A tryptophan on one of its helices is the most distinctive residue of this site on the DUF6876 domain-containing protein from Acaryochloris thomasi RCC1774. The binder was a nanobody, numbered sequentially like its target. All structures and binding effects described here were computed, not measured.

Target: MKPKELEQRLRQFQPSPTRHRHFTGLLYTDGILYIIEKLEIEWLVLAIATHQKGTSITASKELQQFQCWKFHNGSTPVLFCYRDRLNTSPEFGRQVRATAFPLPELELFVVEGCLMLPSEYEGS

Starting nanobody: QVQLVESGGGSVQAGGSLRLSCVASGDISSIDVMGWFRQAPGKEREGVAALIVEDGITYYADSVKGRFTVSLDNAKNTVYLQMNSLKPEDTALYYCAALTFYSTGNVGRGPWMYWGQGTQVTVSA

Computed backbone of the complex, before any changes:
Amino acid sequence: MKPKELEQRLRQFQPSPTRHRHFTGLLYTDGILYIIEKLEIEWLVLAIATHQKGTSITASKELQQFQCWKFHNGSTPVLFCYRDRLNTSPEFGRQVRATAFPLPELELFVVEGCLMLPSEYEGS
Amino acid sequence: QVQLVESGGGSVQAGGSLRLSCVASGDISSIDVMGWFRQAPGKEREGVAALIVEDGITYYADSVKGRFTVSLDNAKNTVYLQMNSLKPEDTALYYCAALTFYSTGNVGRGPWMYWGQGTQVTVSA
């Protein structure tokens, strides 16, 4: 599947009450299940999941309600967490290394403990 | 690069115990999370346990909680999985995994997660 076709497919996912449970306890949507199966991104899900018990998140009601996670896959790949969709100042970030990720970037939300695609988020 | 080598697998009867070991070598300062995954024949690989290296926070799958314990020996760069009260459904190939983060741009290309070769655990009824 070409990158543009994948991006289009991801936009087709819609809000749904269905929740899957990661072994760490993080919930996730059908869209996330799809990209786990298609993109081999367990590392990204694990990274996001294991930060949920971190002090930056547990001390902030805003971050417990909404997080915007952005993975930028370029010459200096980075993973950022933002408190909102404006992406003005990351709450924290890590330089990462990705060898086989097919998209130039990926935006995901964690909403009240549930990891989802932007297309699955109802709070527009 | 990070290399992971598992050991400690074997056969036991239900109710028994095993301890798996995973020795990490190479660029171990980049490891942020150590984890154990398993894959039974005909099933997808699933997460079992994870440990955050910096602060020791641990995670366990519901199916193993209370029976398995993940721990780290920093002096030996070794993560352990103590498996107690083993059940036939715990039979699987167990993999050690390391999730790496880098705080600087001085590293070359490589995988985000590193995996060991796997060690077989077989639990008879």

At the start, the binder's CDR3 lay against that tryptophan, W43, and the target's Q95 to R97 stretch. CDR2 met the target's T50 and K53, and the framework covered its F23.

With I57->D/L99->Y, predicted affinity was far lower. In CDR2, I57 had rested against the target's K53, while L99 in CDR3 had nestled among its W43, L46 and A47. No reliable complex emerged, so either the new charge or the bulkier ring could have been responsible.

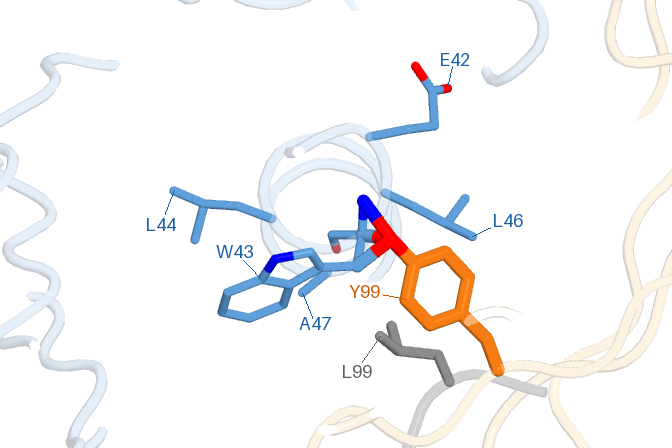
L99->Y near the target's W43, L46 and A47, with the old side chain gray, the new one orange and target residues blue. Here and below, any dashes link polar atoms that lie close in one sampled model; the text counts only contacts that most of the models share.

N106->Y made a better predicted binder and became the incumbent. Neither side chain at this CDR3 position held a steady contact, so the benefit was presumably indirect. The binder's F101 gained the target's W43 and a backbone bond with R97, while its L99 let go of W43 and A47.

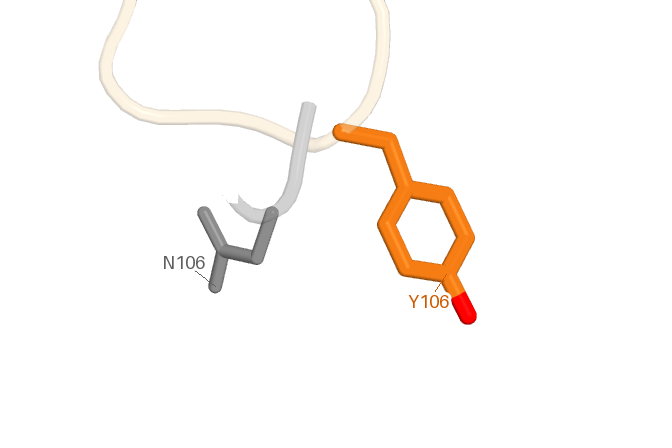
N106->Y, with no target residue near enough to draw.

Y59->N/R109->K was expected to hurt badly. The CDR2 tyrosine had lain against the target's T24, T50 and K53, hydrogen-bonding to the T50 and K53 backbone, whereas R109 in CDR3 only grazed the target's R97. The candidate could not be placed with confidence; the lost tyrosine was the likelier cause.

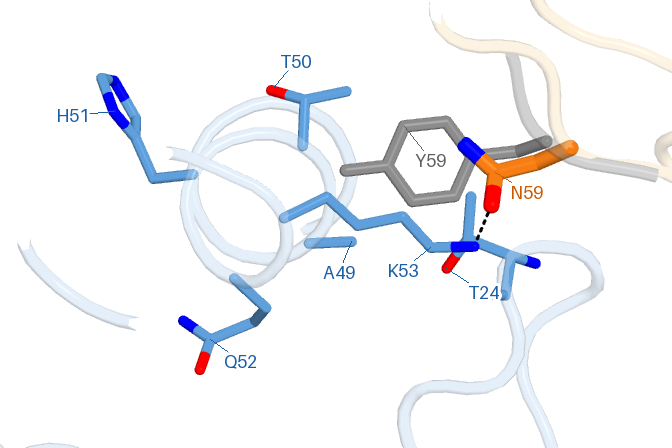
Y59->N near the target's T24, T50 and K53.

Y59->G alone also gave a far poorer predicted binder, again without a dependable pose. This isolated the tyrosine, whose ring and hydrogen bonding apparently anchored CDR2 in a way neither small replacement could.

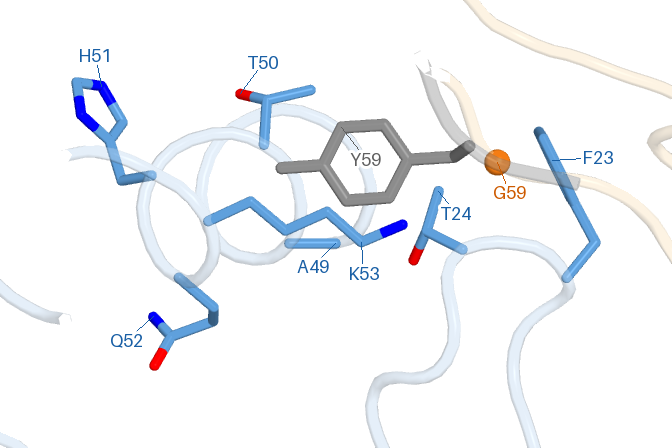
Y59->G near the target's F23, T24, T50 and K53.

Predicted affinity was lower with Y102->R. This CDR3 tyrosine had hydrogen-bonded to the target's H51 and leaned on F92, R94 and V96; arginine merely skimmed Q95 to R97. Losing the ring probably mattered, and a positive charge seemed ill suited to a surface already carrying arginines.

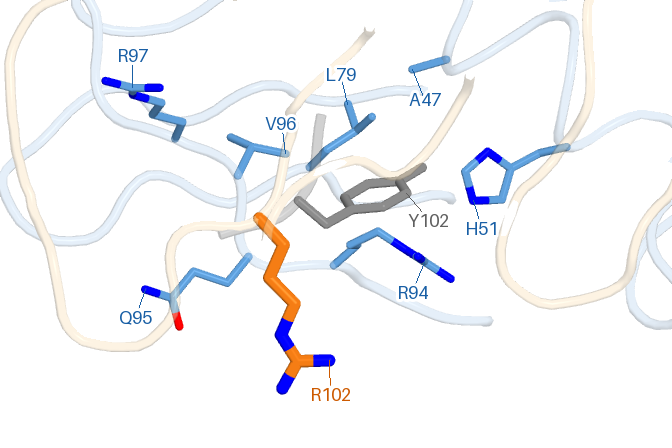
Y102->R near the target's H51, R94, V96 and R97.

T104->S/W112->P/Y114->D, all in CDR3, was expected to help greatly and took over as the incumbent. The binder's D114 formed a salt bridge with the target's R97, which tyrosine had only brushed. P112 reached the target's W43, V96 and T99, where tryptophan had met just W43, and S104 gained a backbone bond to Q95. Charge pairing and a stiffer loop were plausible reasons, but no swap was tested alone.

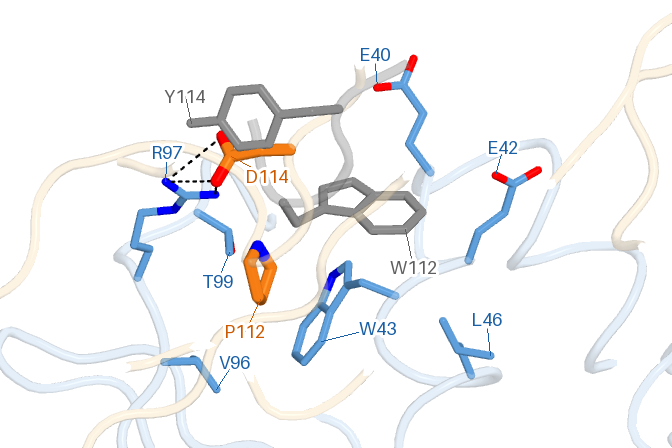
W112->P/Y114->D near the target's W43, V96, R97 and T99.

I52->A/P112->K/D114->Y was a poorer predicted binder. Alanine in CDR2 kept little of isoleucine's contact with the target's T50, lysine lost proline's nonpolar contacts, and tyrosine gave up the R97 salt bridge. Any of these losses could have contributed.

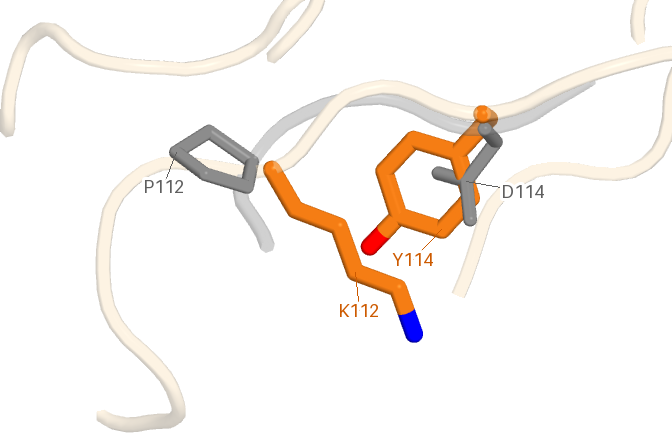
P112->K/D114->Y, with the old binder laid onto the new pose and no target residue near enough to draw.

For T100->R/R109->K, predicted affinity was lower. Threonine in CDR3 had scarcely met the target's R97, and arginine pressed a like charge against it. K109 also lost its predecessor's contact with the target's A98. Repulsion was a reasonable suspect, though not isolated.

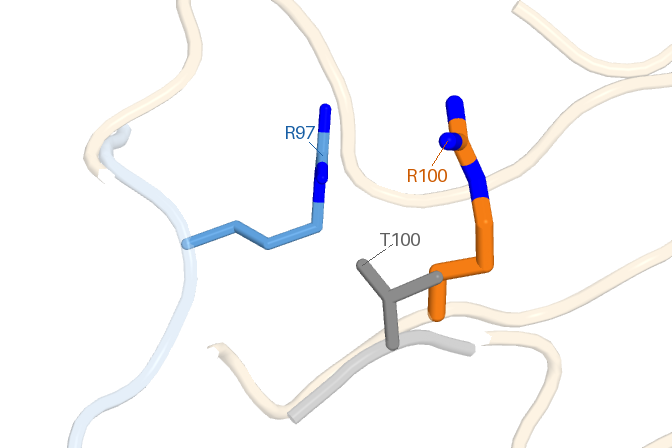
T100->R beside the target's R97.

D55->E left predicted affinity about the same and was not kept. Aspartate in CDR2 had no lasting contact, and the longer glutamate just reached the target's K53, G54 and T55, apparently too lightly to matter.

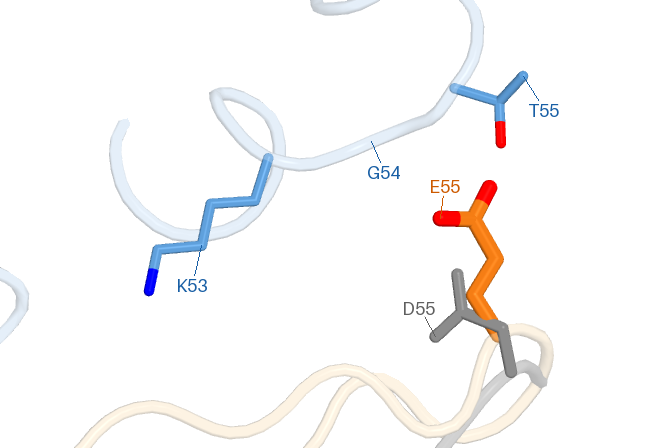
D55->E near the target's K53, G54 and T55.

T100->S/F101->N/R109->L was expected to hurt. The binder's F101 had fitted among the target's A47, F92, R94 and V96, and the smaller, polar asparagine kept only R94. L109 lost the contact with A98. A new backbone bond from S100 to the target's R94 evidently did not compensate.

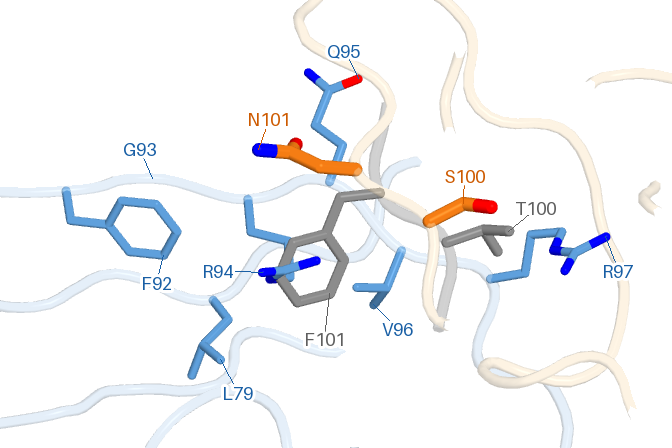
T100->S/F101->N near the target's F92, R94 and V96.

The candidate T100->V/G105->W/P111->V had lower predicted affinity, which its contacts did little to explain. Binder positions 105 and 111 kept their backbone bonds to the target's Q95 and R97, and V111 added W43, although V100 had no steady partner and R109 left A98. Replacing glycine and proline may have disturbed the shape CDR3 preferred.

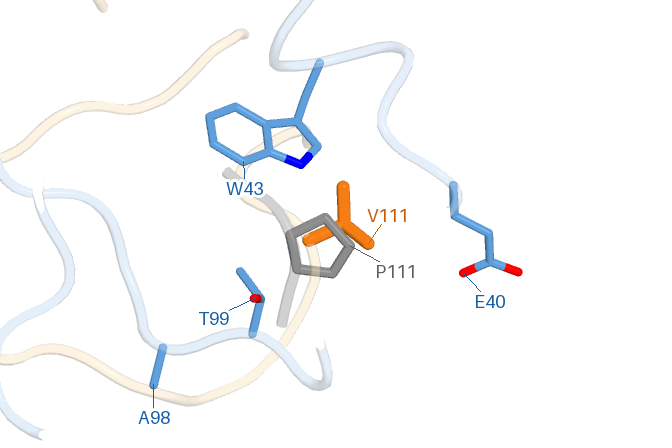
P111->V near the target's E40, W43, A98 and T99.

D32->E made no appreciable difference to predicted affinity, and the incumbent stayed. Glutamate in CDR1 formed a salt bridge with the target's R94, where aspartate had no steady partner. Water may have competed away much of that pair's benefit.

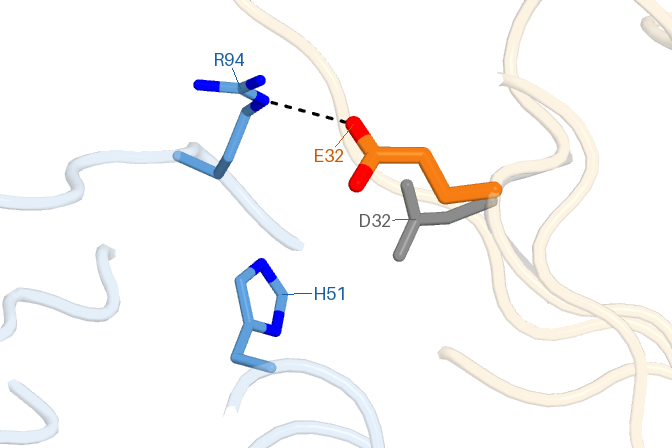
D32->E near the target's H51 and R94.

F101->G gave a poorer predicted binder. Glycine surrendered the ring's contacts with the target's A47, F92, R94 and V96, and neighboring CDR3 contacts loosened too. As with asparagine, the result suggested that this hydrophobic patch needed filling.

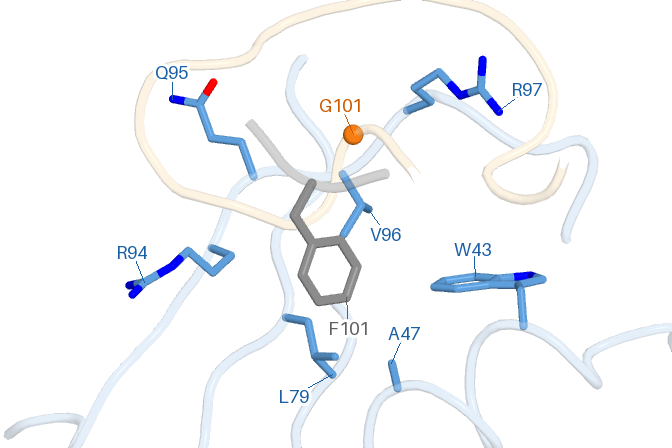
F101->G near the target's A47, L79, R94 and V96.

Predicted affinity was much lower for Y102->N/V107->L/P112->F. N102 lost tyrosine's backbone pairing with the target's Q95, and L107 lost valine's contact with R97. F112 still met W43 and V96, but the binder's G105 and G110 lost backbone bonds to Q95 and A98, suggesting that the whole loop sat less well.

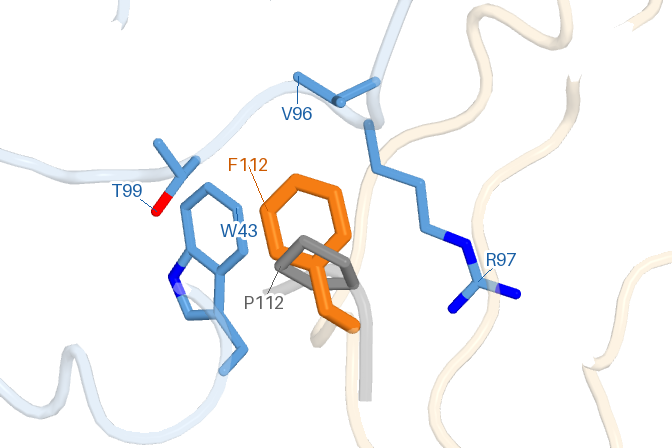
P112->F near the target's W43, V96, R97 and T99.

I52->L/D55->E, both in CDR2, was expected to help and became the incumbent. Leucine lay against the target's H51, where isoleucine had met T50. The binder's E55 now settled on the target's G54 and T55, hydrogen-bonding to the threonine's side chain and backbone, and its D32 gained a hydrogen bond to H51. Since D55->E alone had been neutral, leucine probably helped, either by itself or by positioning the glutamate.

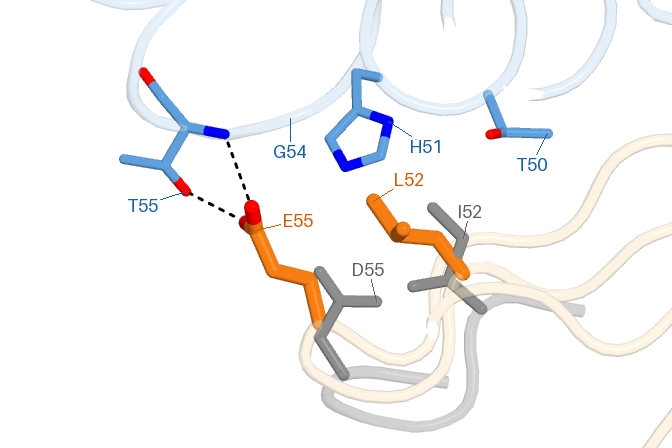
I52->L/D55->E near the target's T50, H51, G54 and T55.

S104->Y was about as good a predicted binder and was not carried forward. Both side chains only skirted the target's Q95, so this CDR3 position seemed to have room for a ring but little use for one.

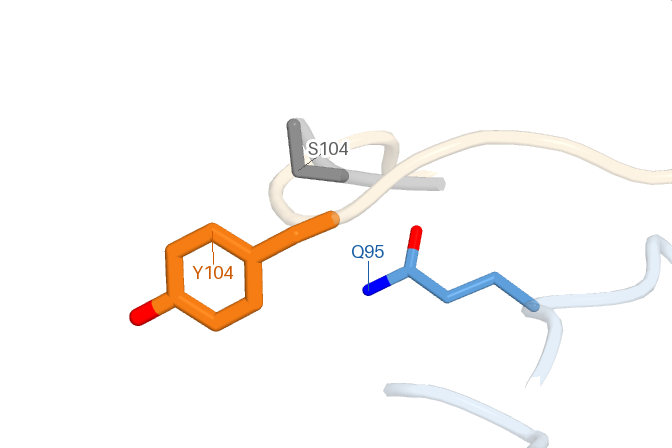
S104->Y beside the target's Q95.

With E55->S/R109->D/P111->V, predicted affinity was far lower. Serine lost glutamate's bonds to the target's T55, and the binder's L52 left H51. D109 lost arginine's light contact with R97 and A98, while V111 kept its backbone bond to R97 and added E40 and W43. The weakened CDR2 grip may have contributed, but the swaps could not be separated.

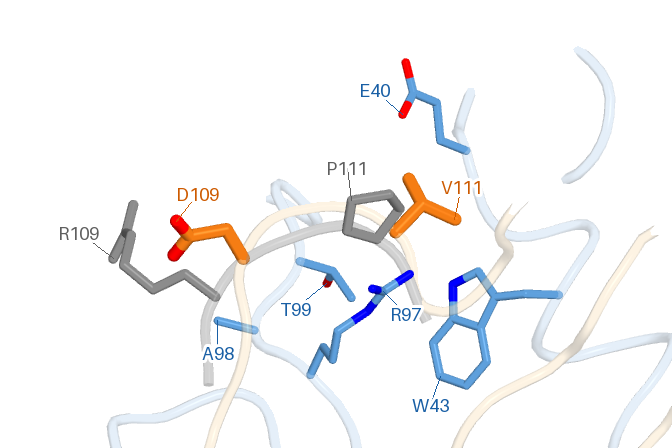
R109->D/P111->V near the target's E40, W43, R97 and A98.

The best design carried I52->L/D55->E/T104->S/N106->Y/W112->P/Y114->D. It had a confidently modelled interface and far higher predicted affinity than the start.

Final nanobody: QVQLVESGGGSVQAGGSLRLSCVASGDISSIDVMGWFRQAPGKEREGVAALLVEEGITYYADSVKGRFTVSLDNAKNTVYLQMNSLKPEDTALYYCAALTFYSSGYVGRGPPMDWGQGTQVTVSA

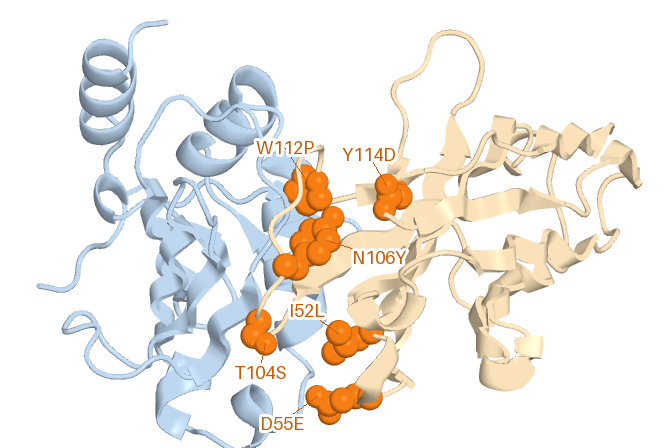
The final complex, target pale blue and binder pale orange, with side chains that differ from the start as orange spheres.

For this target, the predictions most clearly favored aromatic binder residues: Y59 against the target's T24, T50 and K53, F101 in the patch around A47, F92 and V96, and Y102 along the Q95 strand. They also favored Y106, which in the final model lay against the target's R97. Around the target's W43, the binder kept nonpolar L99, P112 and M113, while its CDR3 backbone bonded to Q95, R97 and A98. On evidence from combined swaps, the predictions preferred proline at binder position 112, an acid at 114 facing R97, and leucine at 52 with glutamate at 55 to engage H51 and T55.

They disfavored shrinking the aromatic anchors or placing arginine at binder positions 100 and 102, near the target's own arginines. Replacing the binder's R109 or P111 also accompanied lower predicted affinity, though always alongside other swaps.